# Shaping a nanobody against Cmr5

Our target is Cmr5, a bacterial protein associated with the CRISPR type III-B/RAMP module. The site combines a short N-terminal strand, neighbouring helices and a loop.

Here is the target: MEFSKAELEKAISLLSSTIINCEKMQLKFSEGTSQHSLLRNRIKALYISKSLLSWDKTTNYTRKDLREALPPIVSIINKTKKAQSKYEKGSSQFNRFQHIIQAMLISKTFIESQINIDSEL

And here is our starting nanobody: QVQLVESGGALVQPGGSLRLSCAASGFIPGYLGDRWYRQAPGKEREWVATISKDSIVIAYEDSVKGRFTISRDDARNTVYLQMNSLKPEDTAVYYCAKVFKVPSTGLLGESWGQGTQVTVSS

Predicted complex (target, then binder):
């Protein structure tokens, strides 16, 4: 997979806004509920993704953290595709969802690559 | 511990091509991938390209994407930068780097070569 700097920067921006939205939504649920835990796992996965795409020197994530980040990212892809299906192709809403899906697909690729690399350590 | 030696820099006319090589010797615990950087006179060093250890993730600075290709020959422990359609603004000292995870801290480190000069002029 080959990426431009511009593609990665757009993905990072969308990851950042998704984190903010998840953090706002998490405030609506009590700790210990399934909804709060789901959002906690999503937020962690999004931060891992952002760190990997940014080539951030603060990549102190374990192999377990990386493997656990994949299901939340895949879940966001699936739910976003389902929401997108309600809109006409070419509409602004459809296109906005498509950009989010692309950002999550890029994130999945980086996480999978890092897991593959770490398995050789 | 690891030594990186860049080579292949030269004077070339606009539109020309060069292939830079980065030969590595020694072992790097926690190796994650390779990068090329460049530094033009009077400017800050800038990132050019990255290839992950598994070669699955490859990324380029916008101004070089489509013209430059990063690759690696694991058998020769050598990383390449194929540069096509060269322009005067590509004139710089080019550095390769190996990126690794420092075991004691988990932070990223880089080992750098000494650089090779690329000059593009008519």
């Amino acid at each position: 997979m080959e990426f431009s700097k511009a593609e990665l920067e757009k993905a990072i921006s969308l990851l950042s806004s998704t984190i903010i939205n998840c953090e706002k939504m998490q405030l609506k649920f009590s700790e210990g509920t399934s909804q709060h835990s789901l959002l906690r796992n999503r937020i962690k996965a999004l931060y891992i993704s952002k760190s990997l795409l940014s080539w951030d020197k603060t990549t102190n994530y374990t192999r377990k953290d990386l493997r656990e980040a994949l299901p939340p990212i895949v879940s966001i892809i699936n739910k976003t595709k389902k929401a997108q299906s309600k809109y006409e192709k070419g509409s602004s809403q459809f296109n906005r969802f498509q950009h989010i899906i692309q950002a999550m697909l890029i994130s999945k690729t980086f996480i999978e690559s890092q897991i593959n690399i770490d398995s050789e350590l | 511990q690891v030594q990186l030696v860049e080579s292949g820099g030269a004077l070339v006319q606009p539109g020309g091509s060069l292939r830079l090589s980065c030969a590595a010797s020694g072992f790097i615990p926690g190796y994650l991938g390779d990068r090329w950087y460049r530094q033009a006179p009077g400017k800050e060093r800038e990132w050019v390209a990255t290839i992950s250890k598994d070669s699955i993730v490859i990324a380029y600075e916008d101004s070089v994407k489509g013209r430059f290709t990063i690759s690696r020959d694991d058998a020769r422990n050598t990383v390449y930068l194929q540069m096509n359609s060269l322009k005067p603004e590509d004139t710089a000292v080019y550095y390769c780097a190996k990126v690794f995870k420092v075991p004691s801290t988990g932070l990223l480190g880089e080992s750098w070569g000494q650089g090779t000069q690329v000059t593009v002029s008519s």

Numbering runs sequentially along each chain, without an antibody scheme. Every structure and outcome here is a computational prediction; nothing has been measured. We compare each candidate with the best design so far, the parent sequence.

## R35Y/V57S

We begin with binder R35 in CDR1, which rests on target W55, and V57 in CDR2, which rests on target F110. Assuming the binder acquires R35Y/V57S, the complex is predicted to be far less stable. No reliable pose emerges. Serine may give up useful hydrophobic packing, but we cannot separate the two changes.

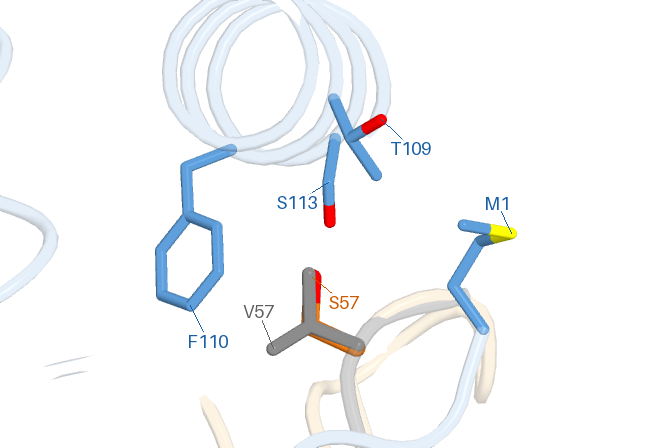
V57S overlaid on the parent pose near target M1, T109, F110 and S113, with the old side chain gray, the new one orange and target residues blue. In every panel, a dashed line is a polar contact in that particular model; the text follows the consensus of the predictions, so the two can differ.

## I58Y

Binder I58, in CDR2, pairs its backbone with target M1 and F3 and leans on E2. One would expect the I58Y variant to bind far more weakly than the parent sequence. Its placement becomes uncertain, perhaps because a bulky ring disturbs the strand pairing.

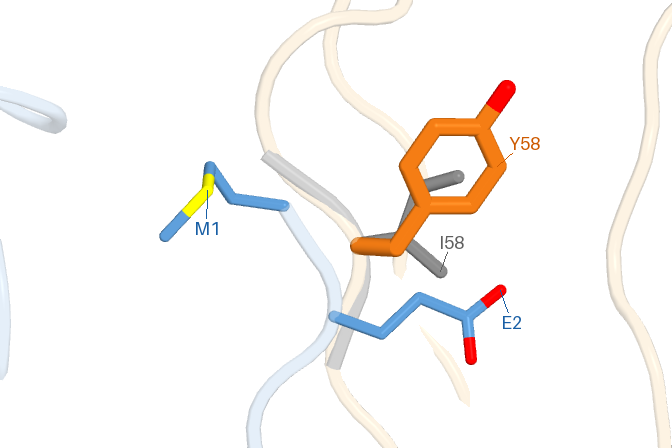
I58Y overlaid on the parent pose, beside target M1 and E2.

## Y31R/T50D/L107Y

Binder Y31 grazes target I117, T50 sits against target W55, and L107 meets target T58. Here we assess Y31R/T50D/L107Y, and its predicted binding is on par with the parent sequence, which we keep. R31 and D50 retain the old contacts, while Y107 spreads across the target loop from K57 to N60. Broader contact brings no evident gain in this combination.

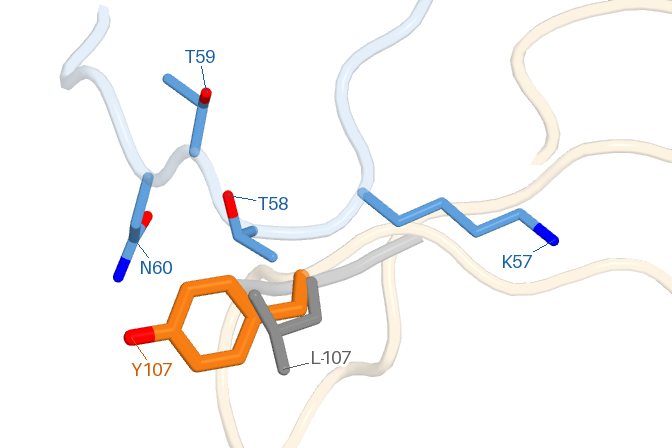
L107Y with target K57, T58, T59 and N60.

## I58W

Now tryptophan replaces binder I58, which lies along target M1, E2 and F3. For mutant I58W, predicted binding is greatly diminished. As with tyrosine, we get no dependable pose, which suggests that large aromatic groups fit poorly beside this strand.

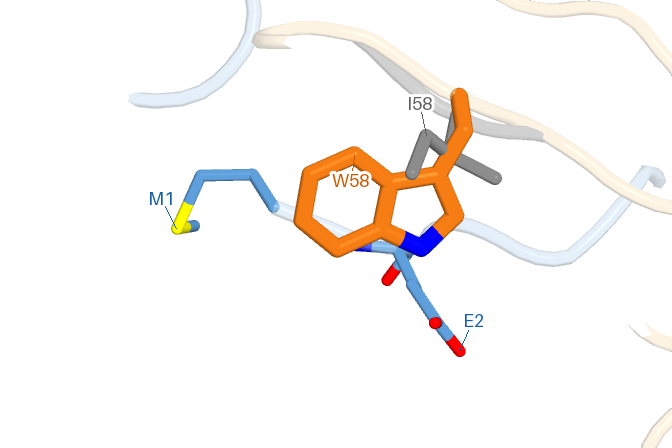
I58W superimposed on the parent pose, with target M1 and E2.

## I56L/K101Y

Binder I56 shares a backbone hydrogen bond with target M1 and touches S113. In CDR3, K101 only brushes target T59 and Y61. If the binder acquires I56L/K101Y, we expect a much less stable complex. The binder cannot be placed with confidence. Losing isoleucine's strand-favoring beta branch could matter, as could replacing the lysine.

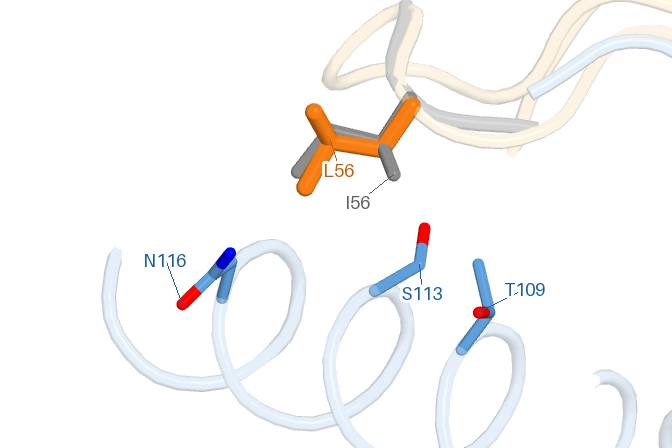
I56L with target T109, S113 and N116.

## V57I

Binder V57, resting on target F110, grows by one carbon. One would expect the V57I variant to bind more tightly than the parent sequence, so we carry it forward. I57 reaches target F3, T109, F110 and S113. It probably fills the space between the target's strand and helix more completely, while keeping valine's beta branch.

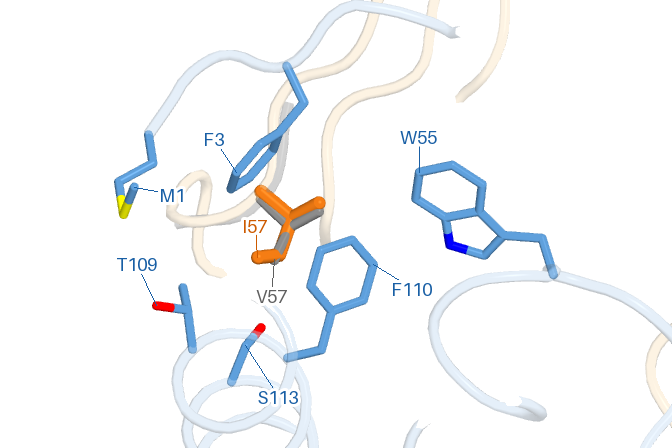
V57I among target M1, F3, W55, T109, F110 and S113.

## I58K/L108R

Binder I58 still lies along target M1 to F3, and L108 in CDR3 now rests on target W55. The variant under assessment is I58K/L108R, and its computed binding is stronger than the parent sequence's. Both changes stay.

K58 preserves the backbone pairing and the packing on target E2. R108 lies against target K57 and hydrogen-bonds to Q114. Meanwhile, binder I57 loses target T109, and binder A59 loses target F3. A flexible, positive lysine may suit the acidic E2 where rings do not, though no salt bridge appears and either change could be responsible.

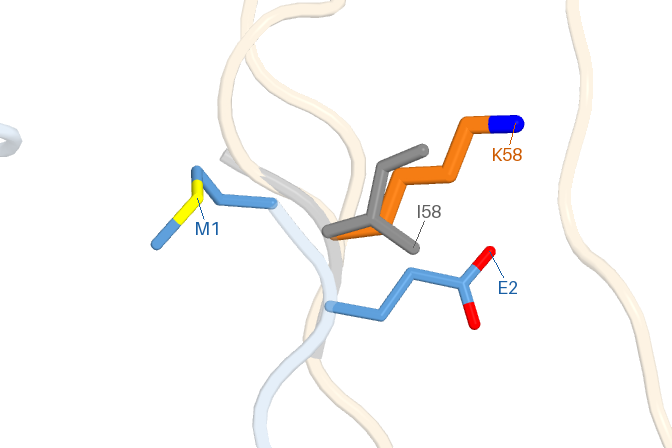
I58K beside target M1 and E2.

## L107Y

Binder L107, here touching target T58 and T59, becomes tyrosine on its own. In mutant L107Y, modelled binding is essentially preserved, and we keep leucine. The ring contacts target K57 and T58, apparently trading one patch of the loop for another.

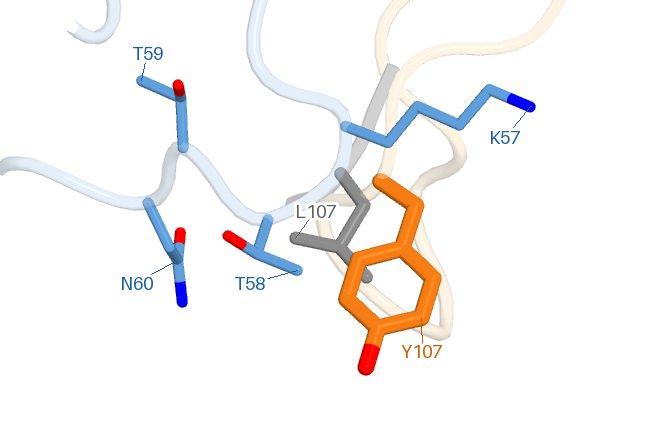
L107Y alongside target K57, T58, T59 and N60.

## S52Q/K53L/D54H

In CDR2, binder S52 skims target S113 and I117. K53 forms a salt bridge with target E120, D54 hydrogen-bonds to target S113 and N116, and both lean on I117. Should the binder acquire S52Q/K53L/D54H, the complex is predicted to be far less stable.

Yet new contacts appear. Q52 meets target W55 and I117 and hydrogen-bonds to S113, H54 bonds to target E120, and L53 stays on target I117. Binder I57 and T105 pick up target T109 and N60, respectively. Plausibly, these cannot repay the lost salt bridge and aspartate hydrogen bonds.

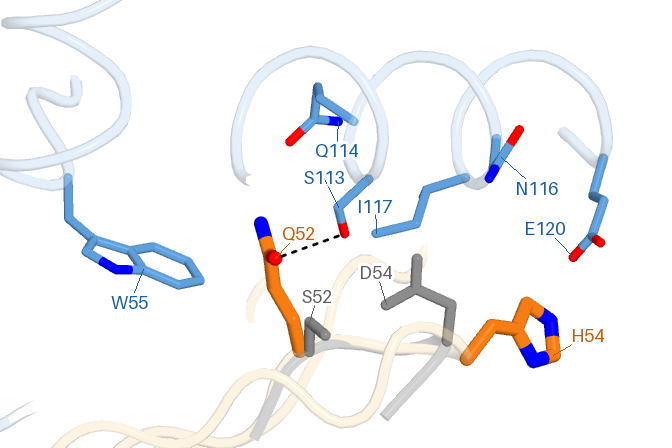
S52Q and D54H with target W55, S113, Q114, N116, I117 and E120.

## I28L/Y31I/S52T

Binder I28 has no lasting contact, Y31 grazes target I117 and L121, and S52 skims target S113 and I117. We would expect I28L/Y31I/S52T to bind more tightly than the parent sequence, and all three go forward.

L28 remains off the interface, and I31 and T52 make only glancing contact. Elsewhere, binder I57 regains target T109, while binder T105 gains a backbone hydrogen bond to target N60 and L107 settles against that same residue. The benefit may be indirect, through loop positioning; the local contacts don't explain it.

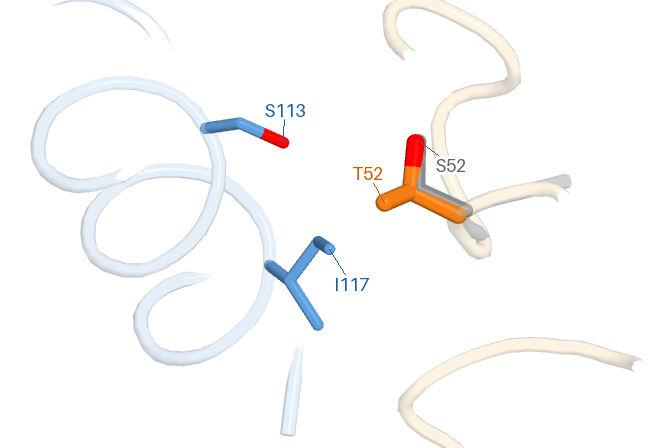
S52T near target S113 and I117.

## G30A/K101Y

Binder G30 lightly brushes target L121, and K101 now forms a salt bridge with target D118. When we assess G30A/K101Y, its predicted binding is far weaker than the parent sequence's.

A30 settles on target L121, and Y101 lies against target R63, with the salt bridge gone. Binder R35 gains a hydrogen bond to target W55's backbone, while binder L107 loses target T59. Both candidates containing K101Y fare badly, which casts suspicion on it. But neither isolates it, and the earlier parent sequence showed no such bridge.

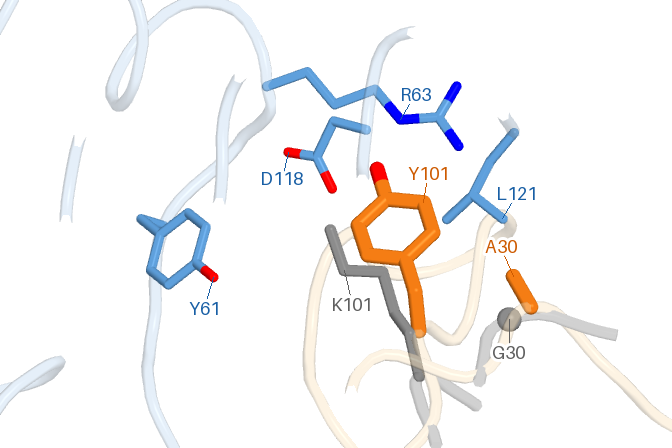
K101Y and G30A with target Y61, R63, D118 and L121.

## T105H

Binder T105, in CDR3, makes a backbone hydrogen bond to target N60. With mutant T105H, predicted binding is roughly preserved, so threonine stays. Histidine scarcely reaches N60, suggesting that this bond contributes little.

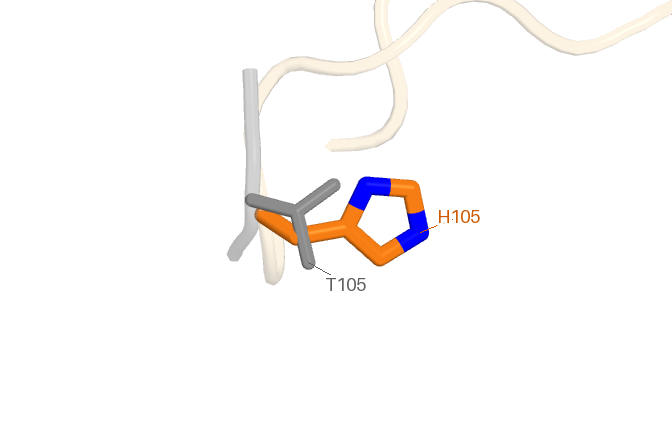
T105H, with no target residue near enough to draw.

## V99F

Binder V99, also in CDR3, sits against target W55. Assuming the binder acquires V99F, the modelled complex is about as stable as before, and we keep valine. F99 still meets W55, but binder T105 loses its bond to target N60, and binder L107 leaves target T58 and T59. Those contacts may be dispensable, or the larger ring may offset their loss.

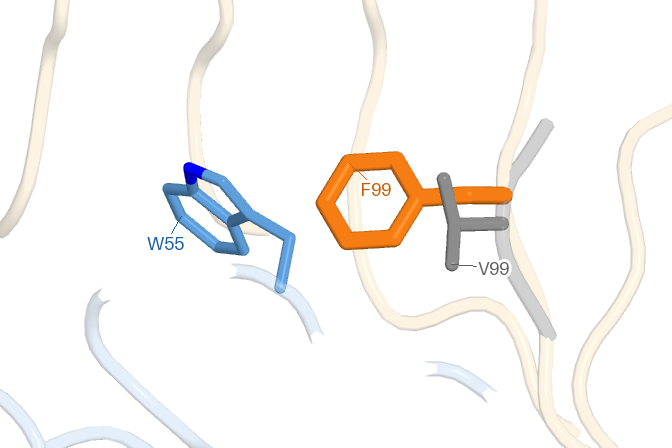
V99F beside target W55.

## G33A

Binder G33, in CDR1, makes no consistent contact with the target. One would expect the G33A variant to bind more tightly than the parent sequence, and we adopt it. Alanine now packs against target W55. Its methyl group probably helps cover the indole ring, and it may also steady the binder's loop.

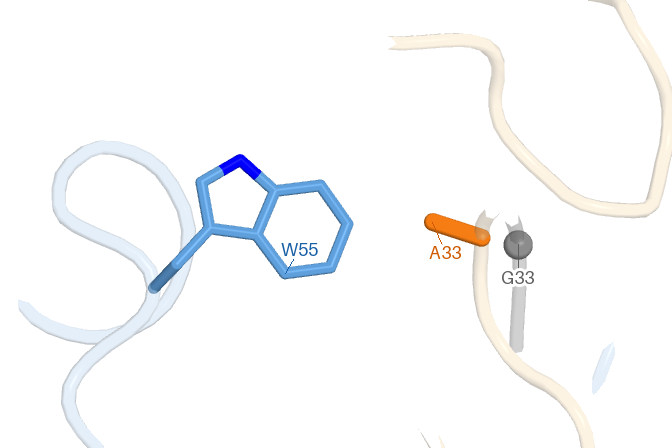
G33A beside target W55.

## E110D

Binder E110, in CDR3, forms a salt bridge with target K57. It is E110D that we assess here, and its computed binding is on par with the parent sequence, so glutamate stays. Aspartate keeps the bridge, presumably because the flexible lysine accommodates a shorter partner.

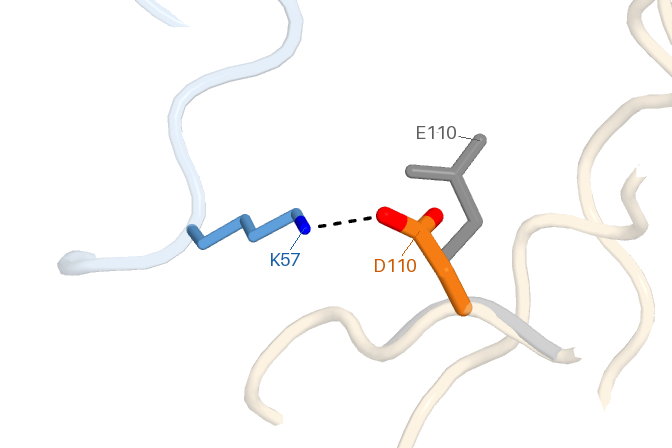
E110D beside target K57.

## R108L

Binder R108 now lies against target W55 and K57 and hydrogen-bonds to the backbone of D56. For mutant R108L, predicted binding is preserved, near enough, and we retain arginine. Leucine keeps the packing without the hydrogen bond, so that bond seems optional. This hints that I58K supplied the earlier joint gain, although the surrounding sequence has since changed.

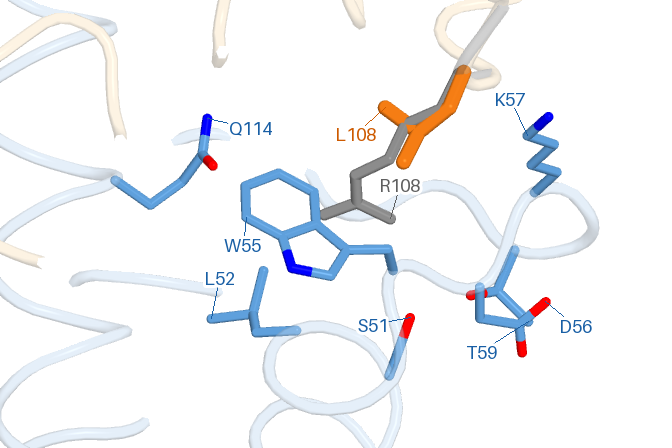
R108L among target S51, L52, W55, D56, K57, T59 and Q114.

## I28L/Y31I/G33A/S52T/V57I/I58K/L108R

These changes together give our best design, with a confidently modelled interface and predicted binding far stronger than at the start.

Here is its sequence: QVQLVESGGALVQPGGSLRLSCAASGFLPGILADRWYRQAPGKEREWVATITKDSIIKAYEDSVKGRFTISRDDARNTVYLQMNSLKPEDTAVYYCAKVFKVPSTGLRGESWGQGTQVTVSS

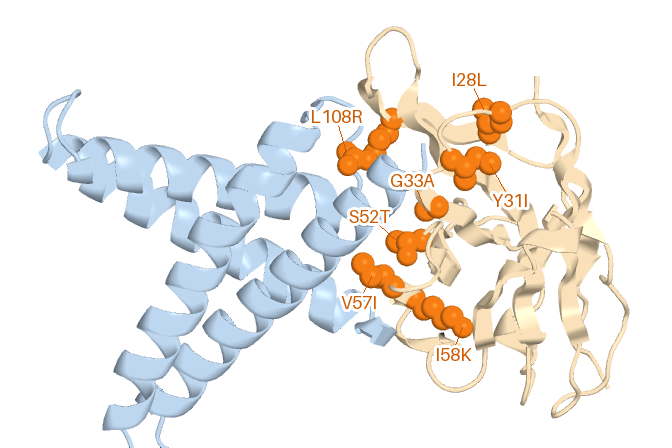
The whole final complex, with the target pale blue, the binder pale orange and side chains that differ from the start as orange spheres.

So what does Cmr5 want from a binder? The predictions favor backbone pairing between binder positions 56, 58 and 60 and the target's N-terminal residues. Along that strand, they prefer hydrophobic isoleucine at 57, against target F3 and F110, and probably lysine at 58, beside target E2.

They also favor surrounding target W55, using alanine at binder position 33 alongside R35, T50, T52, V99 and either arginine or leucine at 108. Binder K53, D54 and K101, which face the target helix from S113 to D118, look worth keeping, though they are only changed in combinations. Either acidic residue at binder 110 serves target K57, and larger rings at binder 99, 105 or 107 bring no predicted gain.

Above all, the predictions argue against tyrosine or tryptophan at binder 58. With less certainty about the individual culprits, they also disfavor R35Y/V57S, S52Q/K53L/D54H and both combinations that put tyrosine at binder 101.